# Refining a minibinder against a pyruvyl transferase domain protein

The starting design is a 63-residue minibinder that rests its second and third helices on a largely loop-built surface of a polysaccharide pyruvyl transferase domain-containing protein from Eubacteriales.

Target sequence: MRREFALRRCGRMKKMTYTELCREVRGANLVLVGIGEDLEGDLDGFYRSLSELLQKKDYFIVTLKDRDSLEKAGLFSEQITAPLQKGEDAVSWDRYLNWLGFTLNQNLCILELGVGFLRPEVIRFPFEKTCYFNQKSRYIRVHDRFWQLSAEIADRGVSVGQPPAVFFTEGREEAAQ

Starting binder: MKEYYKTLERLKRKLLDPGITPQDVKDIFEELYDFISKYQNAGKISAKEADKRWQEFYDILRN

In silico complex, binder last:
């Protein structure tokens, strides 16, 4: 896993297994998760797998969706910001920024899940900057169509060209066999 | 290949339109993905060429 990340180049899709994704997450001190607009399929299964993956981890979740499905899956409300959700308390964004400050010079795993180009200024671009300025970070992008890695993150990044819900359910089942 | 470059130019003009919306951006990148994939799968462009064109559009959007 570590050697493959060091050898990754911009723009190449990599066949990362769900087991390998779990290893990266469990080995990190902190986990930053971005959830975008491109979620299709078994969403209940997706959120359940994500909750299990993040169990006992120090995480923060930025979602372009509503926070409700994350909370239903058992993820902590104080570790979620849903900036596009009507009625979202603005303090959640302040919590995110404060948490992000604690990631400096830490082993950070960044998970970008289904983030397209509808609002790239909310997750896609800022997460790339976070990775660029943290040399101990690793970037995992999961997207069916927009999996390509920019040059700034390619050396510490891996992409998975599948829908996140498929990878986190069917991919998880395949890895357990 | 004239049609390949013609299509790329058309998509770039759309992306640079001052009146562009977030939905327009998404539509452009979906068309770009489908278009590049079609040419790459047909063996008409290399993976390196496909990556180059993705980075060009990505840089336009980000900058």
């Amino acid at each position: 896993m570590r050697r493959e990340f060091a050898l990754r180049r911009c723009g190449r899709m990599k066949k990362m297994t769900y087991t390998e994704l779990c290893r990266e997450v469990r080995g990190a001190n902190l986990v930053l998760v971005g959830i975008g607009e491109d979620l299709e399929g078994d969403l209940d299964g997706f959120y359940r797998s994500l909750s299990e993956l993040l169990q006992k981890k120090d995480y923060f979740i930025v979602t372009l969706k509503d926070r409700d499905s994350l909370e239903k899956a058992g993820l902590f409300s104080e570790q979620i910001t849903a900036p596009l959700q009507k009625g979202e308390d603005a303090v959640s964004w302040d919590r995110y920024l404060n948490w992000l400050g604690f990631t400096l010079n830490q082993n950070l795993c960044i998970l970008e899940l289904g983030v397209g180009f509808l609002r790239p200024e909310v997750i896609r671009f800022p997460f790339e900057k976070t990775c660029y300025f943290n040399q101990k970070s690793r970037y995992i992008r999961v997207h069916d169509r927009f999996w390509q890695l920019s040059a700034e993150i390619a050396d510490r990044g891996v992409s998975v060209g599948q829908p996140p819900a498929v990878f986190f359910t069917e991919g998880r089942e395949e890895a357990a066999q | 290949m004239k049609e390949y470059y013609k299509t790329l130019e058309r998509l770039k003009r759309k992306l640079l339109d001052p009146g562009i919306t977030p939905q327009d951006v998404k539509d452009i990148f979906e068309e770009l993905y489908d278009f590049i994939s079609k040419y790459q799968n047909a063996g008409k462009i290399s993976a390196k060429e496909a990556d180059k064109r993705w980075q060009e559009f990505y840089d336009i959007l980000r900058n």

Every structure and binding verdict here is predicted from a modelled interface, and none is measured. Each candidate is made from, and compared with, the best design so far, called the parent sequence. Substitutions are always in the binder, and any residue numbered above 63 is the target's.

## 1. F29G+Y58E

The binder's Phe29 lies against Phe117 and Phe146, while its Tyr58 nestles among Phe117, Arg124, Phe125 and Ser150 and hydrogen-bonds to Glu128. What happens with glycine and glutamate in their places?

The modelled interface deteriorates sharply. Gly29 only grazes Phe146, and Glu58 pairs with Arg124 but sits near the similarly charged Glu128. One salt bridge probably cannot repay the loss of two rings.

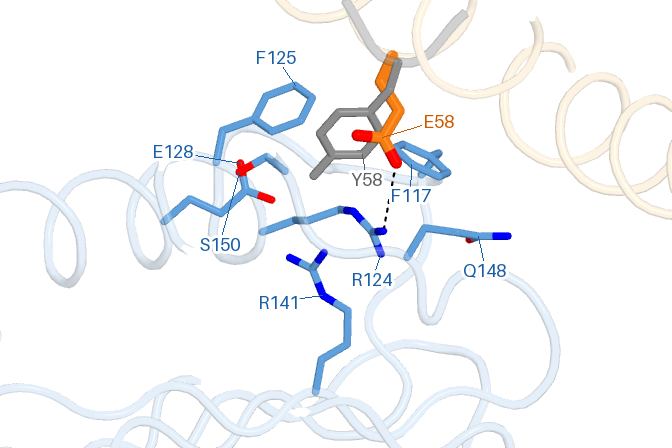
Y58E beside target Phe117, Arg124, Phe125 and Glu128, with the old side chain gray, the new one orange and target residues blue. Here and below, any dashes link polar atoms that lie close in one sampled model; the discussion ignores those that don't recur across predictions.

## 2. F29R+Q55F

Can arginine replace the binder's Phe29 against Phe117 and Phe146, while phenylalanine replaces its Gln55, which hydrogen-bonds to the Leu149 backbone?

This candidate underperforms badly in silico and cannot be placed reliably. A charge among aromatic rings is plausibly costly, and phenylalanine's side chain cannot make glutamine's hydrogen bond.

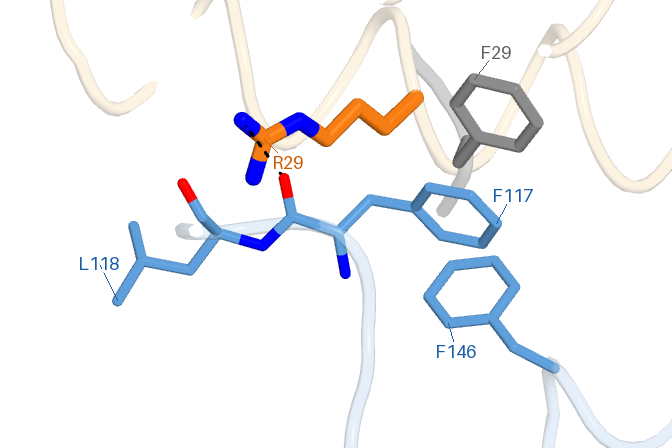
F29R with target Phe117, Leu118 and Phe146.

## 3. F29L+Y58V

The binder's Phe29 and Tyr58 both press on Phe117. Would the smaller hydrophobic residues leucine and valine serve?

The pair is expected to hurt greatly. Leu29 keeps both aromatic partners, but Val58 reaches only Phe117 and Phe125, the Glu128 hydrogen bond disappears, and the binder shifts. Hydrophobicity alone seems insufficient.

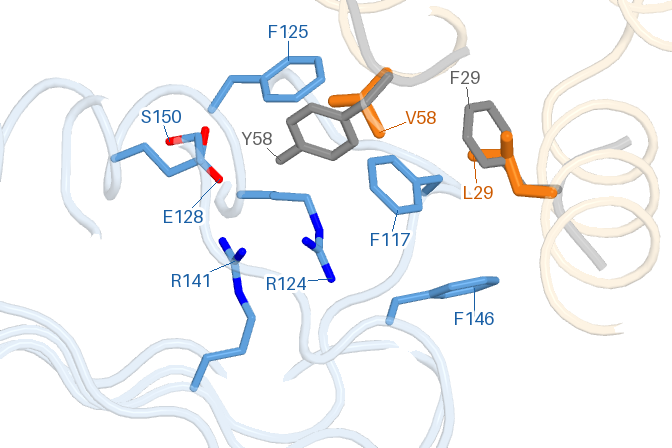
F29L+Y58V among target Phe117, Phe125, Glu128 and Phe146.

## 4. K26A+F29G

What if the binder's Lys26, salt-bridged to target Asp38, shrinks to alanine, and its Phe29, against Phe117 and Phe146, to glycine?

Predicted binding falls steeply. Both new residues merely brush Phe146, and binder Tyr58 loses its packing with Arg124 and Phe125, suggesting that a gap under one helix unsettles the other.

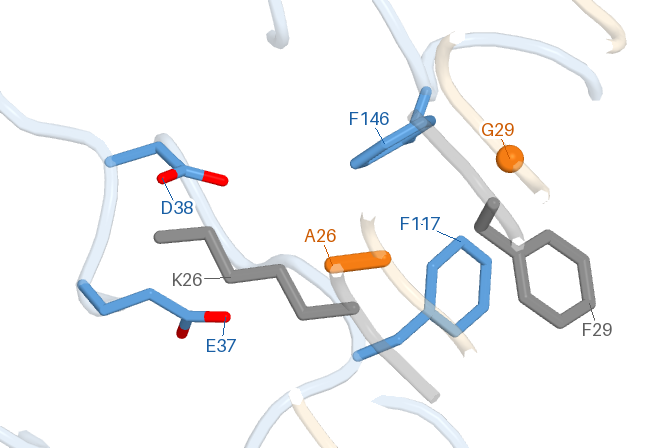
K26A+F29G near target Glu37, Asp38, Phe117 and Phe146.

## 5. F29L+E30R+Q55E

The binder's Phe29 and Glu30 both touch Phe146, and its Glu30 and Gln55 hydrogen-bond to the target backbone at Arg145 and Leu149. How do leucine at 29, arginine at 30 and glutamate at 55 fare?

They underperform in silico. The binder docks differently, with Leu29 on Pro120 and Phe125, Arg30 paired with Glu128, and Glu55 just reaching Arg119. The new contacts apparently do not repay those given up.

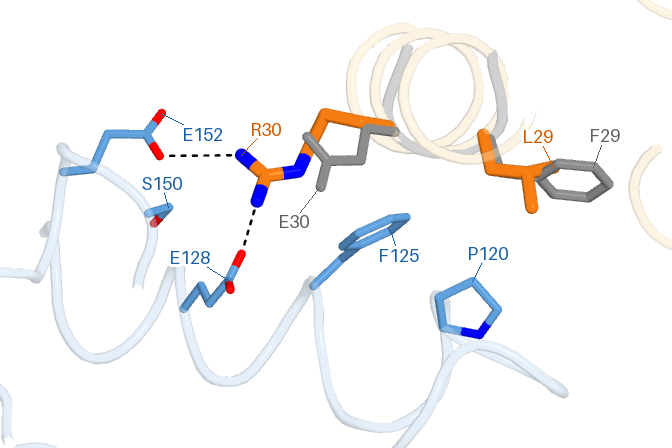
F29L+E30R near target Pro120, Phe125 and Glu128, with the old binder overlaid on the new pose.

## 6. P22I+E30Q+L61Y

In the binder, Pro22 touches Leu118, Glu30 meets Arg145 and Phe146, and Leu61 rests on Phe117 and Phe125. What do isoleucine, glutamine and tyrosine bring?

The model shows a large loss and no dependable docking. Tyrosine may crowd leucine's space, but there are no contacts to identify the cause.

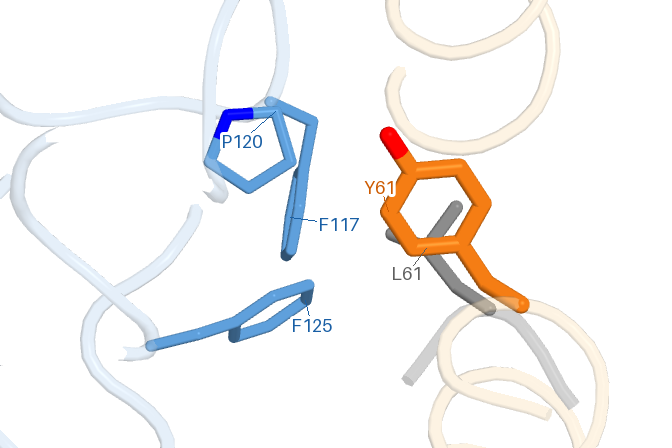
L61Y overlaid on the parent's pose, beside target Phe117, Pro120 and Phe125.

## 7. P22K+A47L

The binder's Pro22 sits on Leu118, and its Ala47 skims target Arg12. Do lysine and leucine make a difference?

The modelled interface holds about level. Lys22 forms a salt bridge with Glu121 but lies against the positive Arg119, effects that may cancel, and Leu47 only grazes target Leu7. The parent sequence stays.

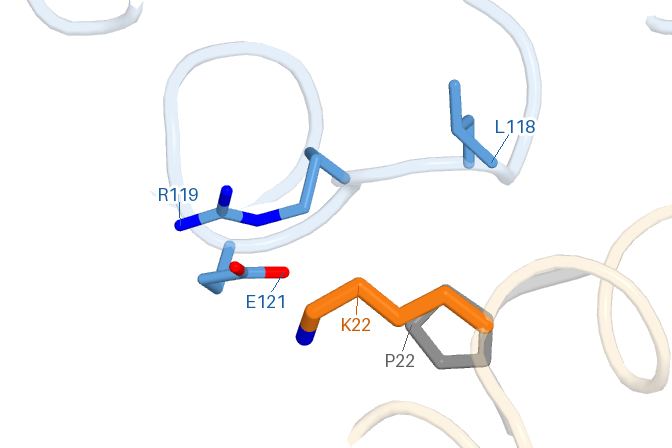
P22K with target Leu118, Arg119 and Glu121.

## 8. Q55N+Y58F

The binder's Gln55 hydrogen-bonds to the Leu149 backbone and its Tyr58 to Glu128. What follows from shortening the first and removing the second's hydroxyl?

These substitutions are expected to hurt. Asn55 finds the Ala151 backbone instead, while Phe58 touches Phe117, Gln148 and Ser150 but leaves Arg124, Phe125 and Glu128. The hydroxyl may help hold the ring in place.

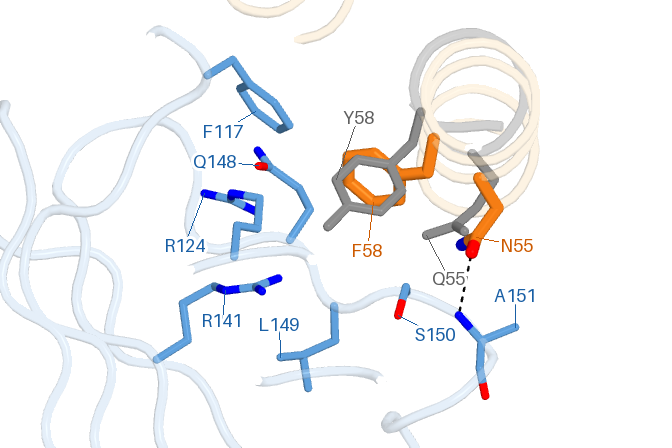
Q55N+Y58F near target Phe117, Gln148, Leu149, Ser150 and Ala151.

## 9. K26F+F29Q

Suppose the binder's Lys26, partner of target Asp38, becomes aromatic, while its Phe29, on Phe117 and Phe146, becomes polar. Can the ring move by a helical turn?

In silico, the candidate falls far behind, with no trustworthy placement. A ring at 26 apparently cannot make up for glutamine facing the target's aromatic patch.

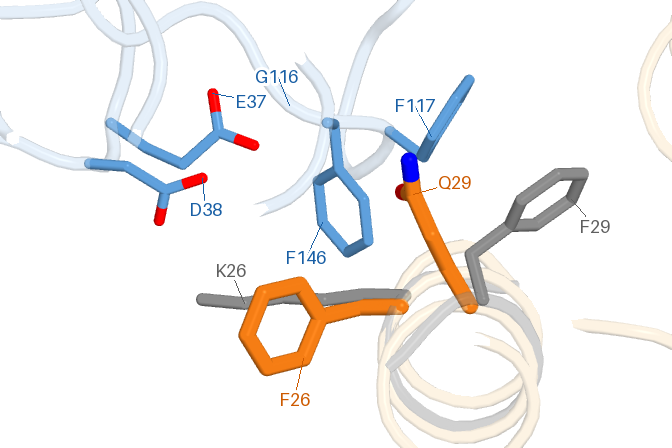
K26F+F29Q overlaid on the parent's pose, near target Asp38, Phe117 and Phe146.

## 10. D51S+Q55R

The binder's Asp51 has no lasting target contact, whereas its Gln55 bonds to the Leu149 backbone. How do serine and arginine compare?

The modelled interface deteriorates severely. Neither new residue holds the target, the binder shifts, and its Tyr58 leaves Ser150. Losing the backbone bond is a plausible cause, though the added net positive charge may also matter.

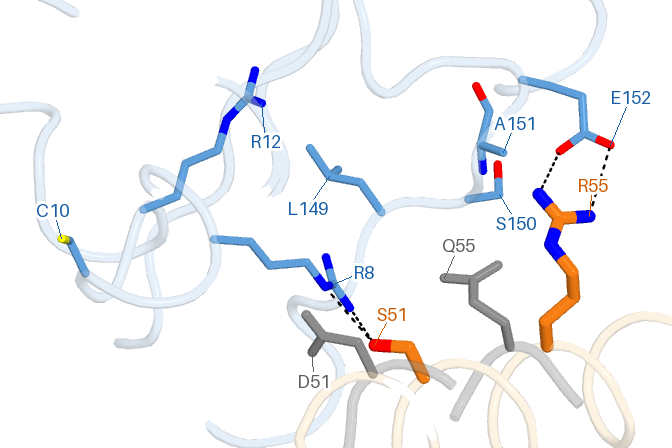
D51S+Q55R with target Arg8, Arg12, Leu149 and Ser150.

## 11. P22S+K26I

What if serine replaces the binder's Pro22 on Leu118, and isoleucine replaces its Lys26, salt-bridged to target Asp38?

The modelled interface improves, and this candidate becomes the parent sequence. Ser22 keeps touching Leu118 and hydrogen-bonds to its backbone, Ile26 lies against Phe117 and Leu118, and binder Tyr58 gains a hydrogen bond to Arg124. A closer grip on the Phe117 loop probably outweighs the lost salt bridge, though neither substitution is tested alone.

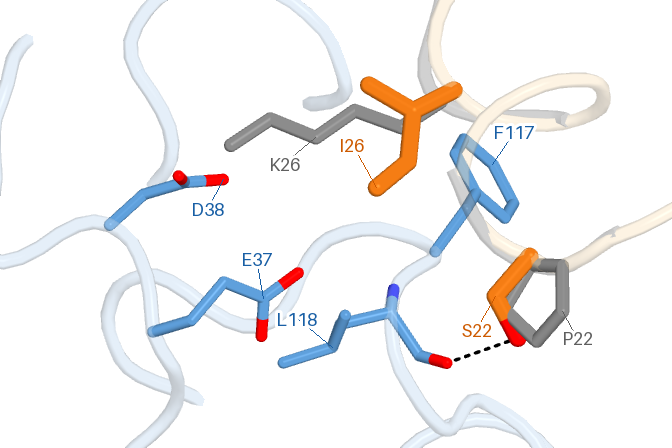
P22S+K26I beside target Asp38, Phe117 and Leu118.

## 12. Q55P+L61V

The binder's Gln55 now bonds to the backbones of Leu149 and Ala151, and its Leu61 touches Phe117 and Phe125. Will proline and valine fit?

They underperform heavily in silico. Both make only glancing contact, the binder shifts, and its Ser22 lets go of Leu118. Proline may distort the helix, and valine may be too short.

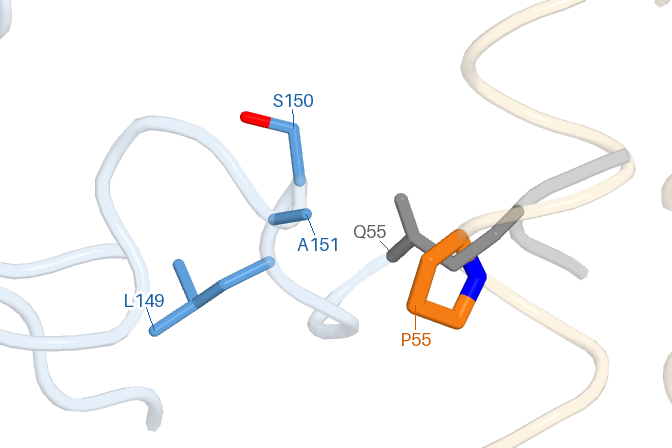
Q55P with target Leu149, Ser150 and Ala151.

## 13. I26E+N41D+R53Q

The binder's Ile26 rests on Phe117 and Leu118, while its Asn41 and Arg53 have no consistent target partner. What comes of making all three positions more negative?

This candidate outperforms the parent sequence in silico and replaces it. Glu26 lies along Phe117 and Phe146 and forms a salt bridge with Arg145, despite nearby target Glu37 and Asp38. The binder shifts, and its Ser22 adds a bond to the Phe117 backbone. These contacts may explain the gain, but Asp41 and Gln53, still without steady partners, could contribute indirectly.

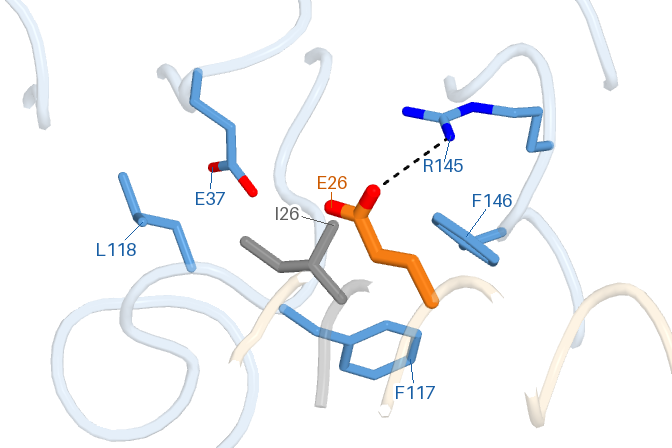
I26E among target Glu37, Phe117, Arg145 and Phe146.

## 14. S37E+L61V+R62E

In the binder, Ser37 has no regular target contact, Leu61 meets Phe117 and Phe125, and Arg62 pairs with Glu128 and Glu152. How do two glutamates and a valine do?

They are expected to hurt considerably, and no reliable complex emerges. Glu62 would face two acidic residues, so repulsion is likely, perhaps compounded by valine's shorter reach.

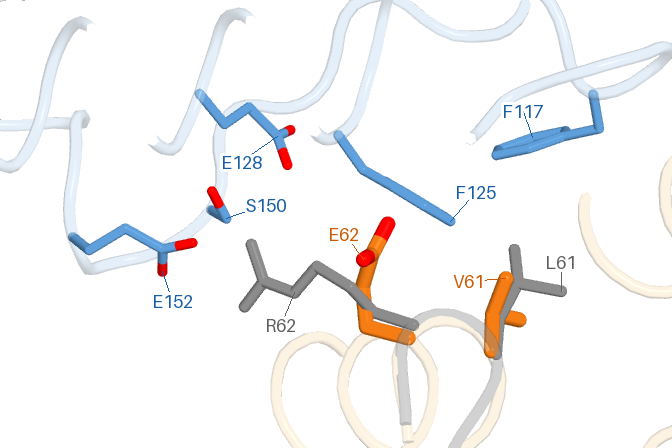
L61V+R62E overlaid on the parent's pose, near target Phe125, Glu128 and Glu152.

## 15. F29W+R62K

The binder's Phe29 contacts Phe117 and Phe146, and its Arg62 bridges Glu128 and Glu152. Are a larger ring and a different positive residue interchangeable with them?

Predicted binding drops markedly. Trp29 keeps the same partners, Lys62 retains Phe125 and Glu128 but misses Glu152, and binder Trp54 leaves Leu149 and Ser150. Arginine's broad tip may span both acids better, although these modest changes do not fully explain so large a drop.

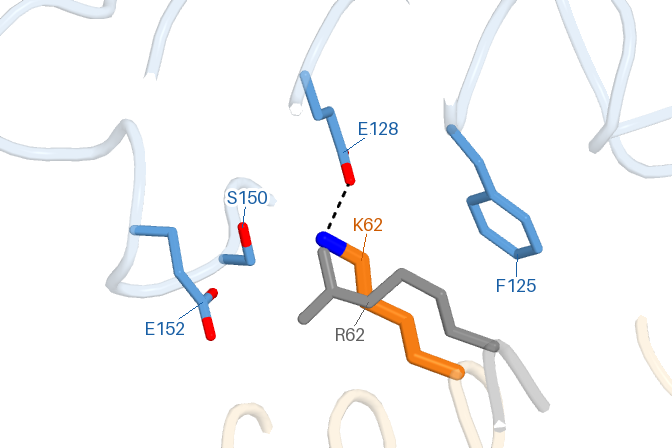
R62K with target Phe125, Glu128 and Glu152.

## 16. Y33F+Q40K+Q55E

The binder's Tyr33 touches target Arg9, Trp147 and Gln148, its Gln40 has no steady partner, and its Gln55 bonds to the Ala151 backbone. What happens with phenylalanine, lysine and glutamate?

The modelled interface deteriorates greatly. The binder shifts, Phe33 lands on Glu121, and neither Lys40 nor Glu55 holds the target. Glutamate lacks glutamine's hydrogen-bond donor, which may matter, as may the missing tyrosine hydroxyl.

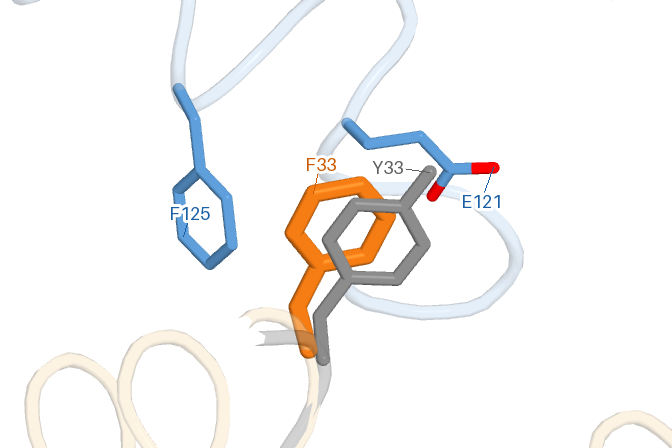
Y33F near target Glu121 and Phe125, with the old binder overlaid on the new pose.

## What this target wants

The best design is candidate 13, which carries P22S+K26E+N41D+R53Q relative to the start and far outperforms it in silico, with a confidently predicted interface.

Final binder: MKEYYKTLERLKRKLLDPGITSQDVEDIFEELYDFISKYQDAGKISAKEADKQWQEFYDILRN

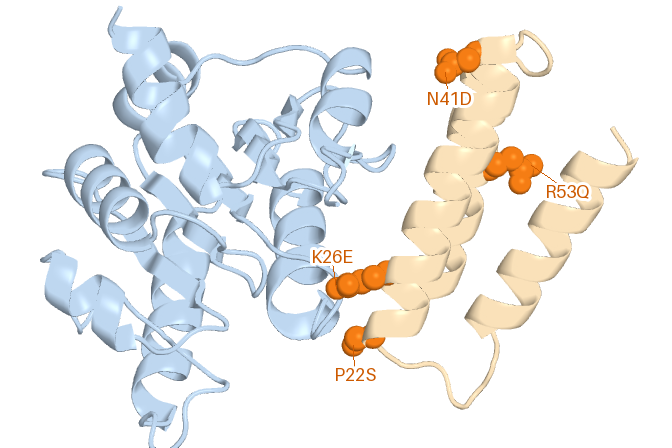
The whole final complex, with the target pale blue, the binder pale orange and side chains that differ from the start as orange spheres.

The predictions favor a hydrophobic center, with binder Phe29, Tyr58 and Leu61 covering target Phe117, Phe125 and Phe146. Around it they favor polar side chains that reach the target's loop backbone: serine at 22 for Phe117 and Leu118, and glutamine at 55 for Ala151. Charges match locally, with binder Glu26 and Glu30 facing Arg145, and binder Arg62 spanning Glu128 and Glu152. The binder's Tyr33 and Trp54 add aromatic cover along the loop from Trp147 to Ser150.

Positions 22 and 26 offer the clearest room for change. The predictions disfavor candidates that resize or polarize the ring at 29, strip the ring or hydroxyl from 58, or replace the binder's Glu30, Gln55, Leu61 or Arg62. Because every candidate combines substitutions, each of these single-position preferences remains an inference.